# Fitting a helical minibinder to a bacterial TIGR04076 family protein

This site poses a problem of mixed chemistry. Prolines and aromatic rings offer nonpolar surface, but among them lie charged side chains and backbone groups that need hydrogen-bond partners. The target is a bacterial TIGR04076 family protein, and the 92-residue starting binder meets it through helices 3 and 4. All structures and binding outcomes here are computer predictions, with no experimental measurement behind them.

Target sequence: MYELTVSVKKVMGECTACPPMKVGDYFTVNDGDIQIPEGGYVCLWALQSLIPVLTPKERKLAEEKADDWMWRVKHAQCPDPNGRVVFQIEQTGSVDPSEEKGHRGRGEVVDPDPEMSTLSEEHGTSEGQLVNLKIHVESVTGKCTSRMKPGAVFTLRSGRLYIPPGERMCLYALHAALPFLGAKQRTLEEGDWLKEDNRVLCPDPAGNVILRIERME

Starting binder: GFFDDDSDDDNLDFIEEILGEGLDYVRGYRQFRRALRQFKRNRSLRNAFQLYLRAHRMLFNALMDGIDYDDYEKLYEIHYKALQIYFRAYRR

The predicted pose of the binder on its target:
């Protein structure tokens, strides 16, 4: 079991996330699952530049192949020019089975962003208020390799992804769903397919996981 | 723009150049080309989203199908340029 750590290496401007990302903020990928330290979040937009680096790195670690091209890709940059945030991706630590025991809560997000709830109107957006999303693991019709279970819930608030301690979010399932998340947060007209089509199939046929994305209007 | 202009035109020019470098075997290539043409005709948020979505799917398909580093790098750059276009449209 291997760990990748994604950390903010540089902030060369003013990050527009709220709270802004700062040097040292991080998340990890363990055995194909993304995990976020208590009290942290992952920026949706940064994640979209990171996930095509993370997925092949995770696969190479799992396969123990001697192809070293993924080791040449050590950084990715958030697409937001205001913050000019650069992330570093490192392999950190070896297998430690006890690392998964620090967060055993289920479905409860322990105060993931209490300051953001008082700032829920989101800084600087001219498009109106973005809706929060819940991402439900709706069904599993097989054996999910990341062992996602029906009933697990993840939250997206104003472009920030939260994963409750002890929950597992499969990197590949997230990779498939990711482009739709920001689009579904915007104001949508009645009858818009983005509003009506709320399910995404995980591309891994082993589990045939269906994610259901709920707009919290 | 003459500075570090990351305008949509610069991104589109880059994407067009790279697409001509032997990527037509990738699943989703044709759908991406269609989205690219649609965005060039009408630079709406909806079309920027479709451009990004198709770039994302094309790169994801390539990762799942197996791809060498050189073609991965090209598809990643296309993906990133499309993401920048979508981000700018999203934030307008």
């Amino acid at each position: 079991m291997y760990e990748l750590t994604v950390s903010v290496k540089k902030v060369m401007g003013e990050c527009t996330a709220c709270p802004p990302m700062k040097v040292g903020d991080y998340f990890t990928v363990n055995d194909g699952d993304i995990q976020i330290p208590e009290g942290g979040y992952v920026c949706l937009w940064a994640l979209q530049s990171l996930i095509p680096v993370l997925t092949p790195k995770e696969r190479k670690l799992a396969e123990e192949k001697a192809d070293d091209w993924m080791w040449r890709v050590k950084h990715a940059q958030c697409p937001d020019p205001n913050g000019r945030v650069v992330f570093q991706i490192e392999q950190t630590g070896s297998v430690d089975p006890s690392e998964e025991k620090g967060h055993r809560g289920r479905g409860e997000v322990v105060d993931p962003d209490p300051e953001m709830s008082t700032l829920s109107e989101e800084h600087g957006t001219s498009e109106g208020q973005l809706v929060n999303l819940k991402i439900h693991v709706e069904s599993v019709t097989g054996k999910c390799t990341s062992r996602m279970k029906p009933g697990a819930v993840f939250t997206l608030r104003s472009g920030r992804l939260y994963i409750p301690p002890g929950e597992r979010m499969c990197l590949y399932a997230l990779h498939a769903a990711l482009p739709f998340l920001g689009a579904k947060q915007r104001t949508l007209e009645e009858g818009d397919w983005l509003k009506e089509d709320n399910r995404v199939l995980c591309p891994d046929p082993a589990g045939n996981v269906i994610l259901r994305i709920e707009r919290m209007e | 723009g003459f500075f570090d202009d990351d305008s949509d035109d610069d991104n589109l020019d880059f994407i067009e150049e790279i697409l001509g470098e032997g990527l037509d075997y990738v699943r989703g290539y044709r759908q991406f080309r269609r989205a690219l043409r649609q965005f060039k005709r009408n630079r709406s948020l909806r079309n920027a989203f479709q451009l990004y979505l198709r770039a994302h799917r094309m790169l994801f398909n390539a990762l799942m199908d197996g791809i060498d580093y050189d073609d991965y790098e090209k598809l990643y750059e296309i993906h990133y340029k499309a993401l920048q276009i979508y981000f700018r449209a999203y934030r307008r």

Each variant is built on, and compared with, the working design, meaning the best so far. Mutated residues always belong to the binder.

## The middle of helix 3

What does tryptophan in place of Tyr52 do?

Result: The variant is a far poorer predicted binder. Tyrosine lies against the target's Gln48 and Pro179 and hydrogen-bonds to Gln48. With tryptophan the model finds no reliable binding arrangement, perhaps because the larger ring cannot reproduce that fit.

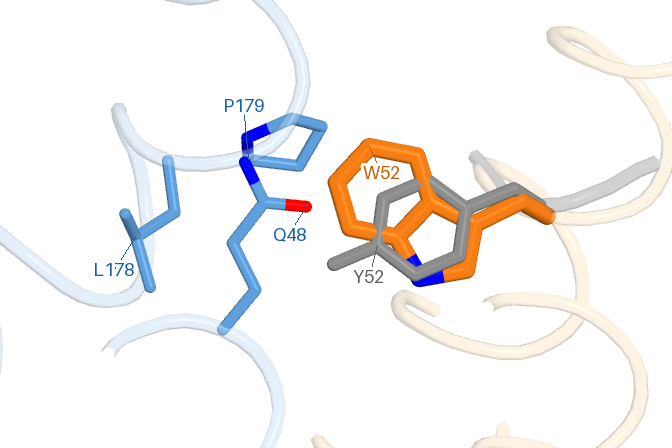
Tryptophan in place of Tyr52 near the target's Gln48 and Pro179, with the old side chain gray, the new one orange and target residues blue. These views use one predicted model apiece and draw its polar contacts as dashes; the text follows the consensus of the predictions, so the two can differ.

## The far end of helix 4

How does the design fare with phenylalanine in place of Tyr90 and tyrosine in place of Arg92?

Result: Predicted affinity is much lower. Tyr90 rests on the target's Trp45, Gly182 and Arg186 and hydrogen-bonds to the Gly182 backbone, while Arg92 has no lasting contact. The variant cannot be placed with confidence. Losing the hydroxyl is a plausible cause, though the mutations are not separated.

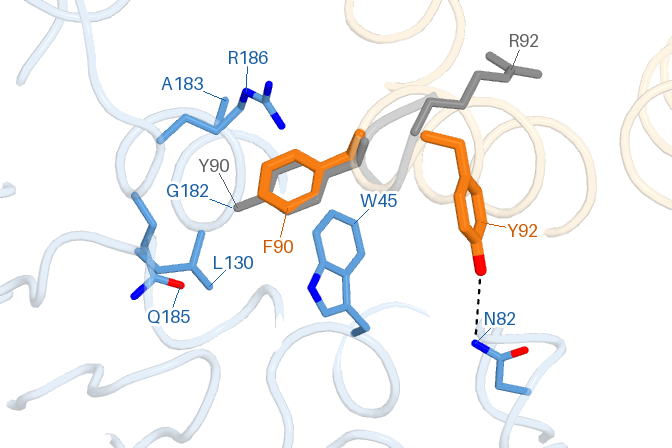
Phenylalanine in place of Tyr90 and tyrosine in place of Arg92, with the target's Trp45, Gly182 and Arg186.

What follows from isoleucine in place of Phe87?

Result: This is expected to hurt badly. The phenyl ring covers the target's Trp45, Pro79, Asp80 and Pro81. Isoleucine yields no trustworthy complex, suggesting that a short, branched side chain cannot cover the same patch.

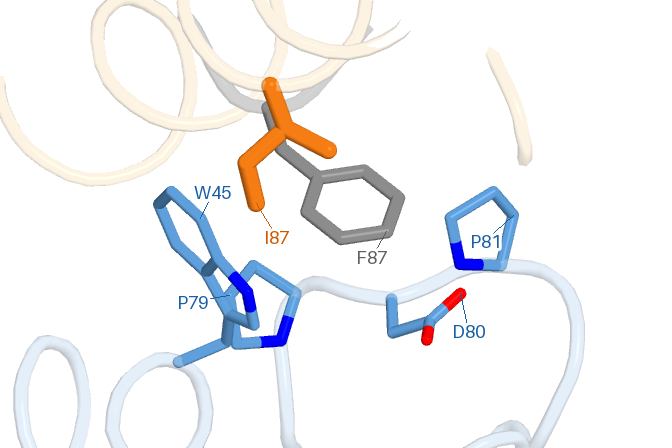
Isoleucine in place of Phe87, with the target's Trp45, Pro79, Asp80 and Pro81.

What about tryptophan in place of Tyr90?

Result: The variant is expected to be a weaker binder. Tryptophan keeps tyrosine's contacts, including the hydrogen bond to the target's Gly182 backbone, and also reaches the target's Leu130. The contacts alone do not explain the loss.

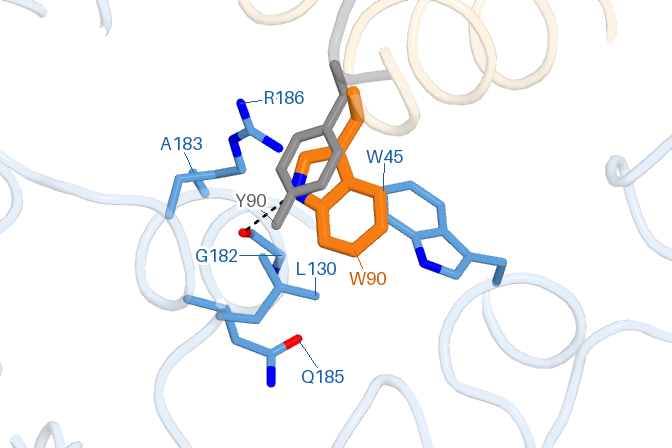
Tryptophan in place of Tyr90, with the target's Trp45, Leu130, Gly182 and Arg186.

What happens with tyrosine in place of Leu83 and leucine in place of Gln84?

Result: The pair is expected to reduce affinity sharply. Leu83 nestles among the target's Trp45, Gln48, Ser49 and Pro79, whereas Gln84 only grazes Pro79. No dependable complex emerges. Crowding at position 83 is possible, but either mutation could contribute.

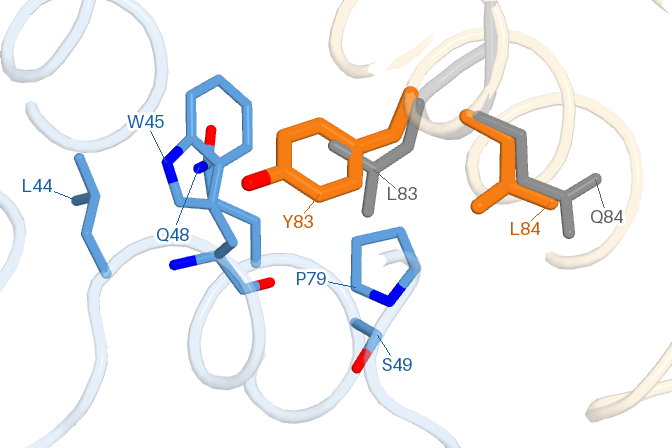
Tyrosine in place of Leu83 and leucine in place of Gln84, overlaid on the earlier pose near the target's Trp45, Gln48 and Pro79.

What is the effect of glutamine in place of Tyr90?

Result: Predicted affinity is far lower, and the binder's placement becomes uncertain. Glutamine can donate a hydrogen bond but has no ring to lay against the target's Trp45. The variants at this position suggest a need for both, in tyrosine's geometry. The starting binder remains the working design.

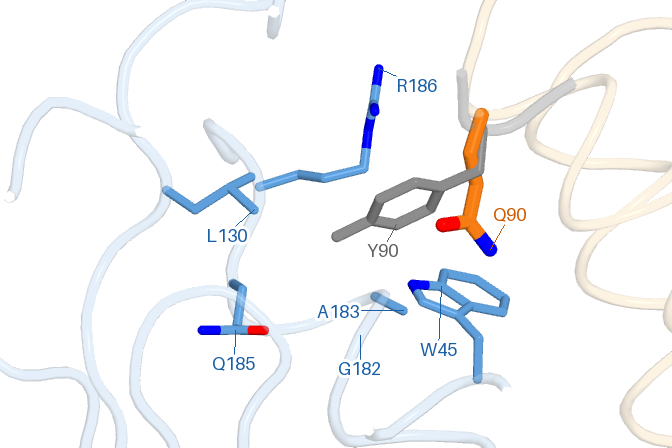
Glutamine in place of Tyr90, overlaid on the earlier pose near the target's Trp45, Gly182 and Arg186.

## The start of helix 4, its loop and helix 2

What comes of methionine in place of Tyr72 and tyrosine in place of Arg92?

Result: This is a poorer predicted binder. Tyr72 hydrogen-bonds to the target's Pro52 backbone and touches Trp69, and methionine does neither. Tyr92 gains a hydrogen bond to the target's Asp80, but the binder shifts and its Tyr69 loses contact. The missing Tyr72 anchor may matter most, although it is not tested alone.

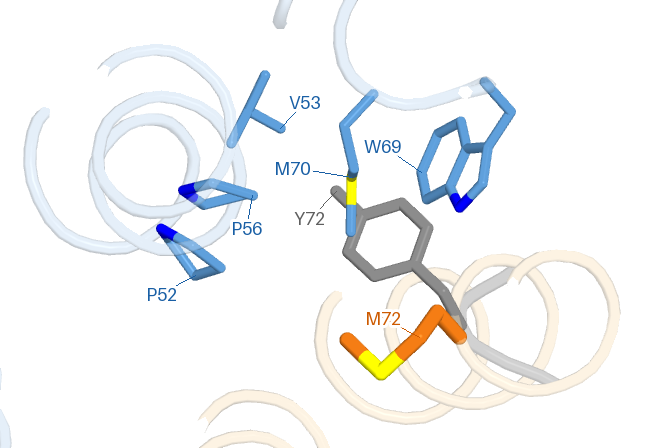
Methionine in place of Tyr72, with the target's Pro52, Pro56 and Trp69.

What does glycine in place of Tyr69 do?

Result: It is expected to enhance affinity, and the variant becomes the working design. This loop tyrosine lies against the target's Trp69 and Arg72, whereas glycine makes a backbone hydrogen bond to the target's Asp68. The binder shifts, losing some contacts, while its Phe3 reaches the target's Met12 and Arg84 and its Arg57 pairs with the target's Asp111. A smaller, more flexible residue may let the helices settle better.

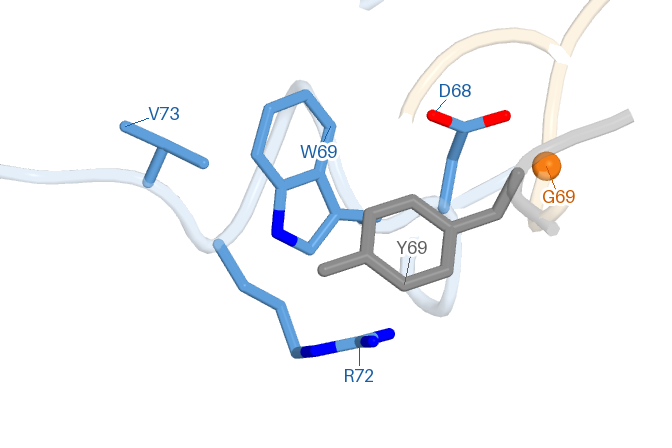
Glycine in place of Tyr69, with the target's Asp68, Trp69 and Arg72.

What about arginine in place of Gln38, in helix 2?

Result: Predicted affinity is higher, and the mutation is kept. Neither side chain touches the target consistently. Elsewhere, binder Arg46 gains a hydrogen bond to the target's Ser117 backbone and binder Glu73 a salt bridge to the target's Arg72, while binder Leu53 and Phe60 lose some packing. Any benefit appears indirect, with no clear cause.

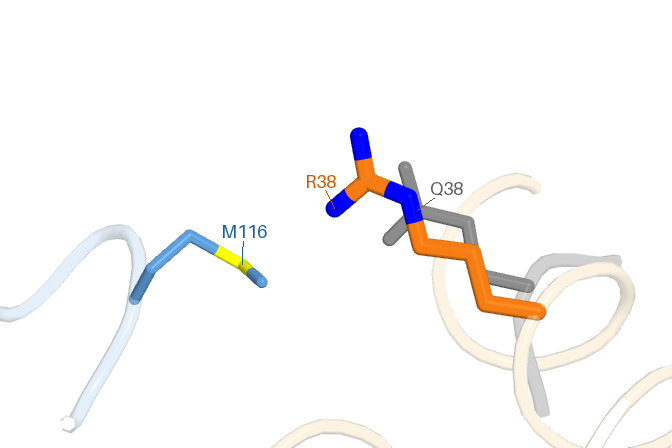
Arginine in place of Gln38, with the target's Met116.

## The far end of helix 3 and outlying positions

How does the design fare with alanine in place of Asp13, tyrosine in place of Phe14, arginine in place of Asn42 and methionine in place of Phe60?

Result: It is expected to be a much weaker binder. Only position 60 touches the target, keeping His175 and exchanging Ala176 for Pro203. Binder Leu45 also loses its hold on the target's Leu119 and Glu121. No single mutation can be blamed.

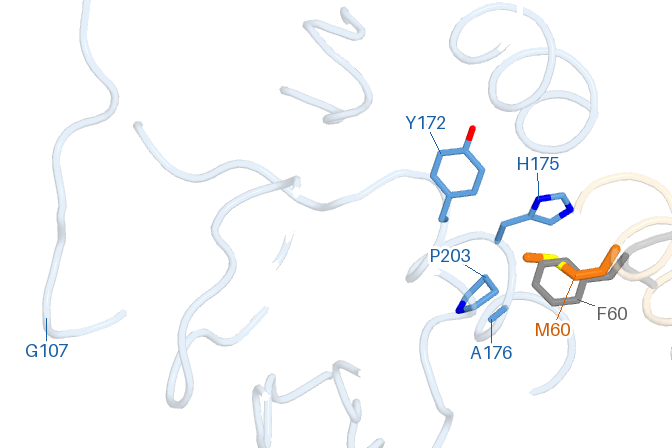
Methionine in place of Phe60, with the target's His175, Ala176 and Pro203.

What follows from phenylalanine in place of Leu63?

Result: The mutation is expected to hurt. Both residues touch the target's Thr55 and Pro56. The ring adds packing on the target's Arg59 and Tyr172, but the backbone hydrogen bond to Arg59 disappears, as do the polar links recently gained by binder Arg46 and Glu73. Those losses may outweigh the added surface.

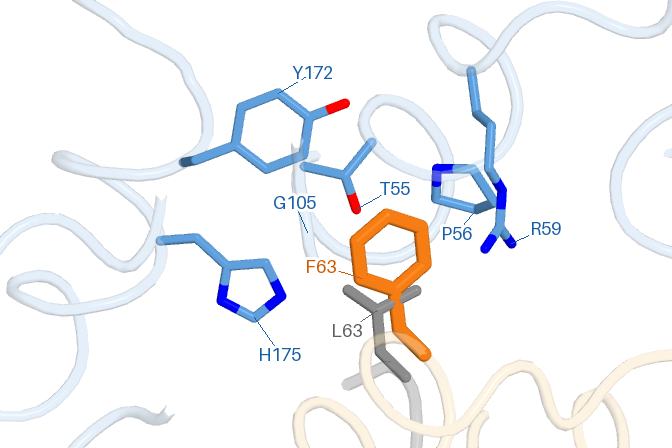
Phenylalanine in place of Leu63, with the target's Thr55, Pro56, Arg59 and Tyr172.

## The N-terminal loop and the two contact helices

What happens with phenylalanine in place of Asp5 and histidine in place of Arg91?

Result: The variant is a better predicted binder and becomes the working design. Asp5 has no steady partner, whereas phenylalanine spreads over the target's Gln77, Pro79, Asp80, Pro81 and Arg84. Position 91 trades a hydrogen bond to the target's Thr16 for packing on Trp45. Covering the proline-rich loop looks useful, but the credit belongs to the pair.

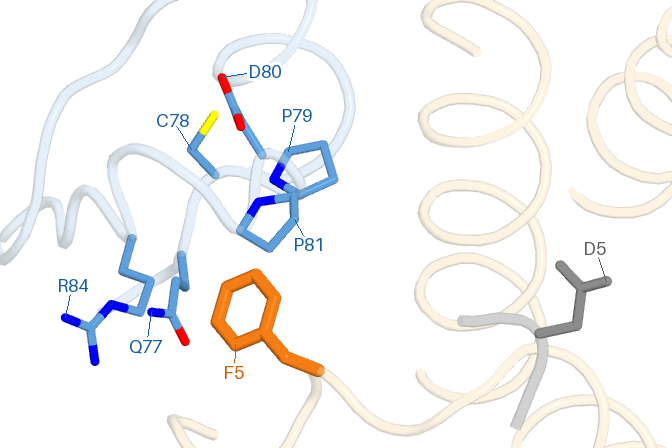
Phenylalanine in place of Asp5 near the target's Gln77, Pro79 and Pro81, with the earlier binder overlaid on the new pose.

What comes of lysine in place of Arg46, tyrosine in place of Phe60, isoleucine in place of Glu73 and glutamate in place of Tyr90?

Result: Together they are expected to reduce affinity greatly. Lys46 loses the bond to the target's Ser117, while Tyr60 and Ile73 add contacts with the target's Pro203 and Val73, respectively. Glu90 forms a salt bridge to the target's Arg186 but gives up the Gly182 hydrogen bond. That loss fits the earlier results at position 90, though it is not isolated here.

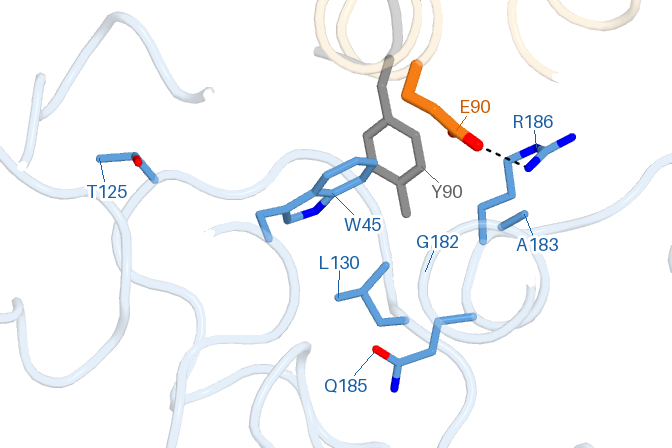
Glutamate in place of Tyr90, with the target's Trp45, Gly182 and Arg186.

What about alanine in place of Leu53, glutamate in place of Arg57, methionine in place of Glu73 and phenylalanine in place of Leu83?

Result: This is a far poorer predicted binder. Ala53 no longer reaches the target's Pro179 and Phe180, and Glu57 loses the salt bridge to the target's Asp111, which it would tend to repel. Met73 adds the target's Val73, while Phe83 loses the target's Ser49. Several of these changes could share the blame.

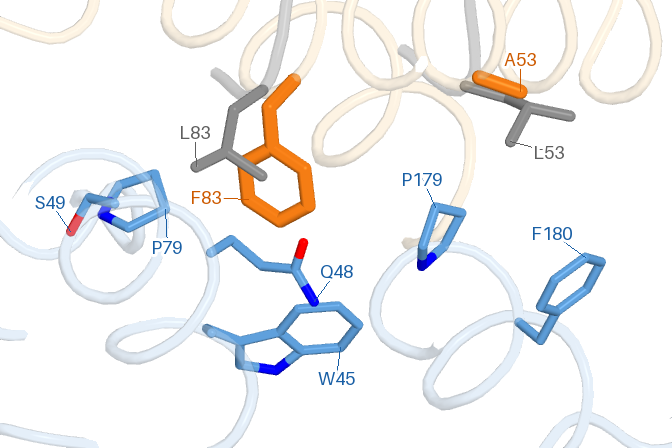
Phenylalanine in place of Leu83 and alanine in place of Leu53, with the target's Trp45, Ser49, Pro179 and Phe180.

## Along helix 3 and across to helix 4

What is the effect of lysine in place of Arg54 and phenylalanine in place of His56?

Result: Predicted affinity is lower. Lysine loses arginine's faint contact with the target's Asp111. Phenylalanine keeps histidine's packing on the target's His175 and Pro179 but cannot hydrogen-bond to the His175 backbone, the likelier, though unproven, cause.

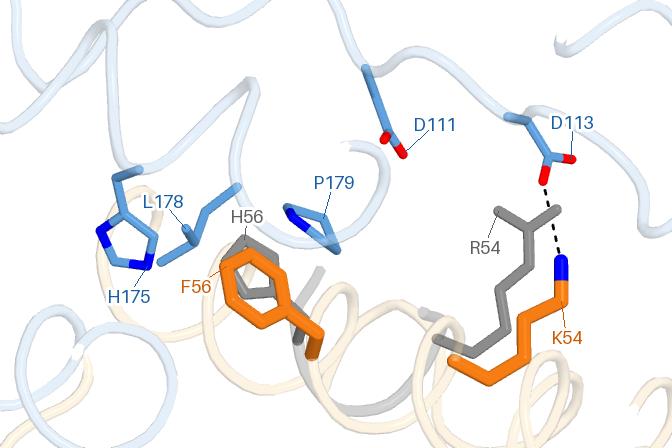
Phenylalanine in place of His56 and lysine in place of Arg54, with the target's Asp111, His175 and Pro179.

What does methionine in place of Phe60 do on its own?

Result: The variant is expected to be a weaker binder. Methionine keeps the contact with the target's His175 and adds Ala176 and Pro203, so lost packing here is no explanation. Its flexible chain may cost more to immobilize than a ring.

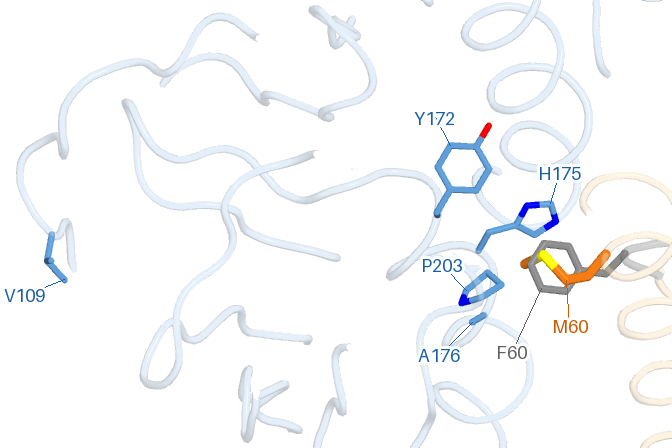
Methionine in place of Phe60, with the target's His175, Ala176 and Pro203.

What happens with phenylalanine in place of Leu63, tyrosine in place of Met64, tyrosine in place of His79 and leucine in place of Arg88?

Result: The combination is expected to help, and it is kept. Phe63 adds the target's Tyr172, this time preserving the backbone bond to Arg59. Tyr64 extends from the target's Gly105 to Arg106, Gly107 and Pro203. Where His79 only brushes the target's Gln48 and Pro52, tyrosine packs against both and hydrogen-bonds to the Gln48 backbone. Leu88 grazes the target's Pro81. Since Phe63 alone is unfavorable in an earlier design, its companions may supply the gain or change its effect.

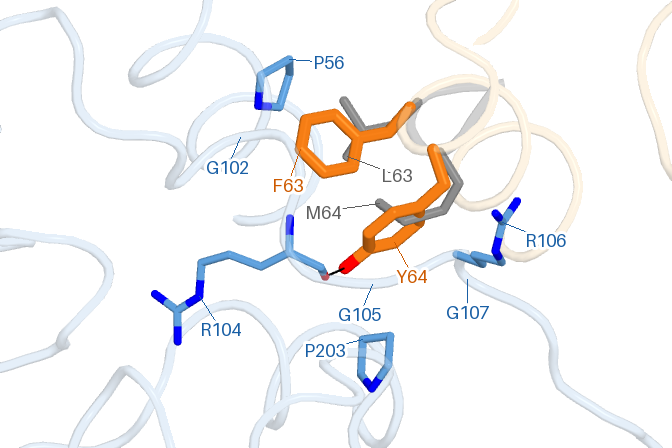
Phenylalanine in place of Leu63 and tyrosine in place of Met64, with the target's Pro56, Gly105, Arg106 and Pro203.

## The whole interface

This last variant is the overall best, with a confidently modelled interface and much higher predicted affinity than the start. It carries Phe5, Arg38, Phe63, Tyr64, Gly69, Tyr79, Leu88 and His91.

Final binder: GFFDFDSDDDNLDFIEEILGEGLDYVRGYRQFRRALRRFKRNRSLRNAFQLYLRAHRMLFNAFYDGIDGDDYEKLYEIYYKALQIYFLAYHR

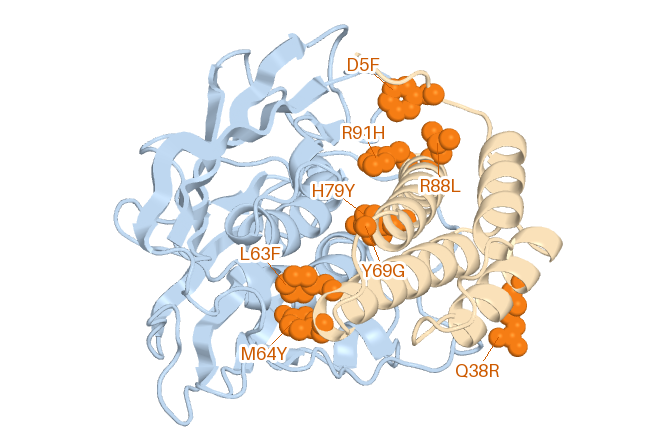
The final complex, with the target pale blue, the binder pale orange and side chains that differ from the start as orange spheres.

The predictions favor rings that combine packing with hydrogen bonding. In the binder, these are Tyr52 at the target's Gln48, Tyr90 at Gly182, and probably His56 at His175 and Tyr72 at Pro52. Binder Tyr76, Tyr79 and Tyr80 bond to the target backbone in the same way, though none is tested alone.

Phenylalanine is preferred at binder positions 87 and 60, with glycine at 69 and arginine at 38. Grouped mutations give more tentative support to leucine at 53 and 83, arginine at 57 facing the target's Asp111, and rings at 5 and 64 covering target loops.

The predictions argue against replacing Tyr52 or Tyr90, shrinking Phe87 and, less certainly, enlarging Leu83 or removing hydrogen bonds to the target backbone. They also caution against judging a mutation by added contacts alone, since binder Trp90 and Met60 both touch more of the target yet are expected to bind less well.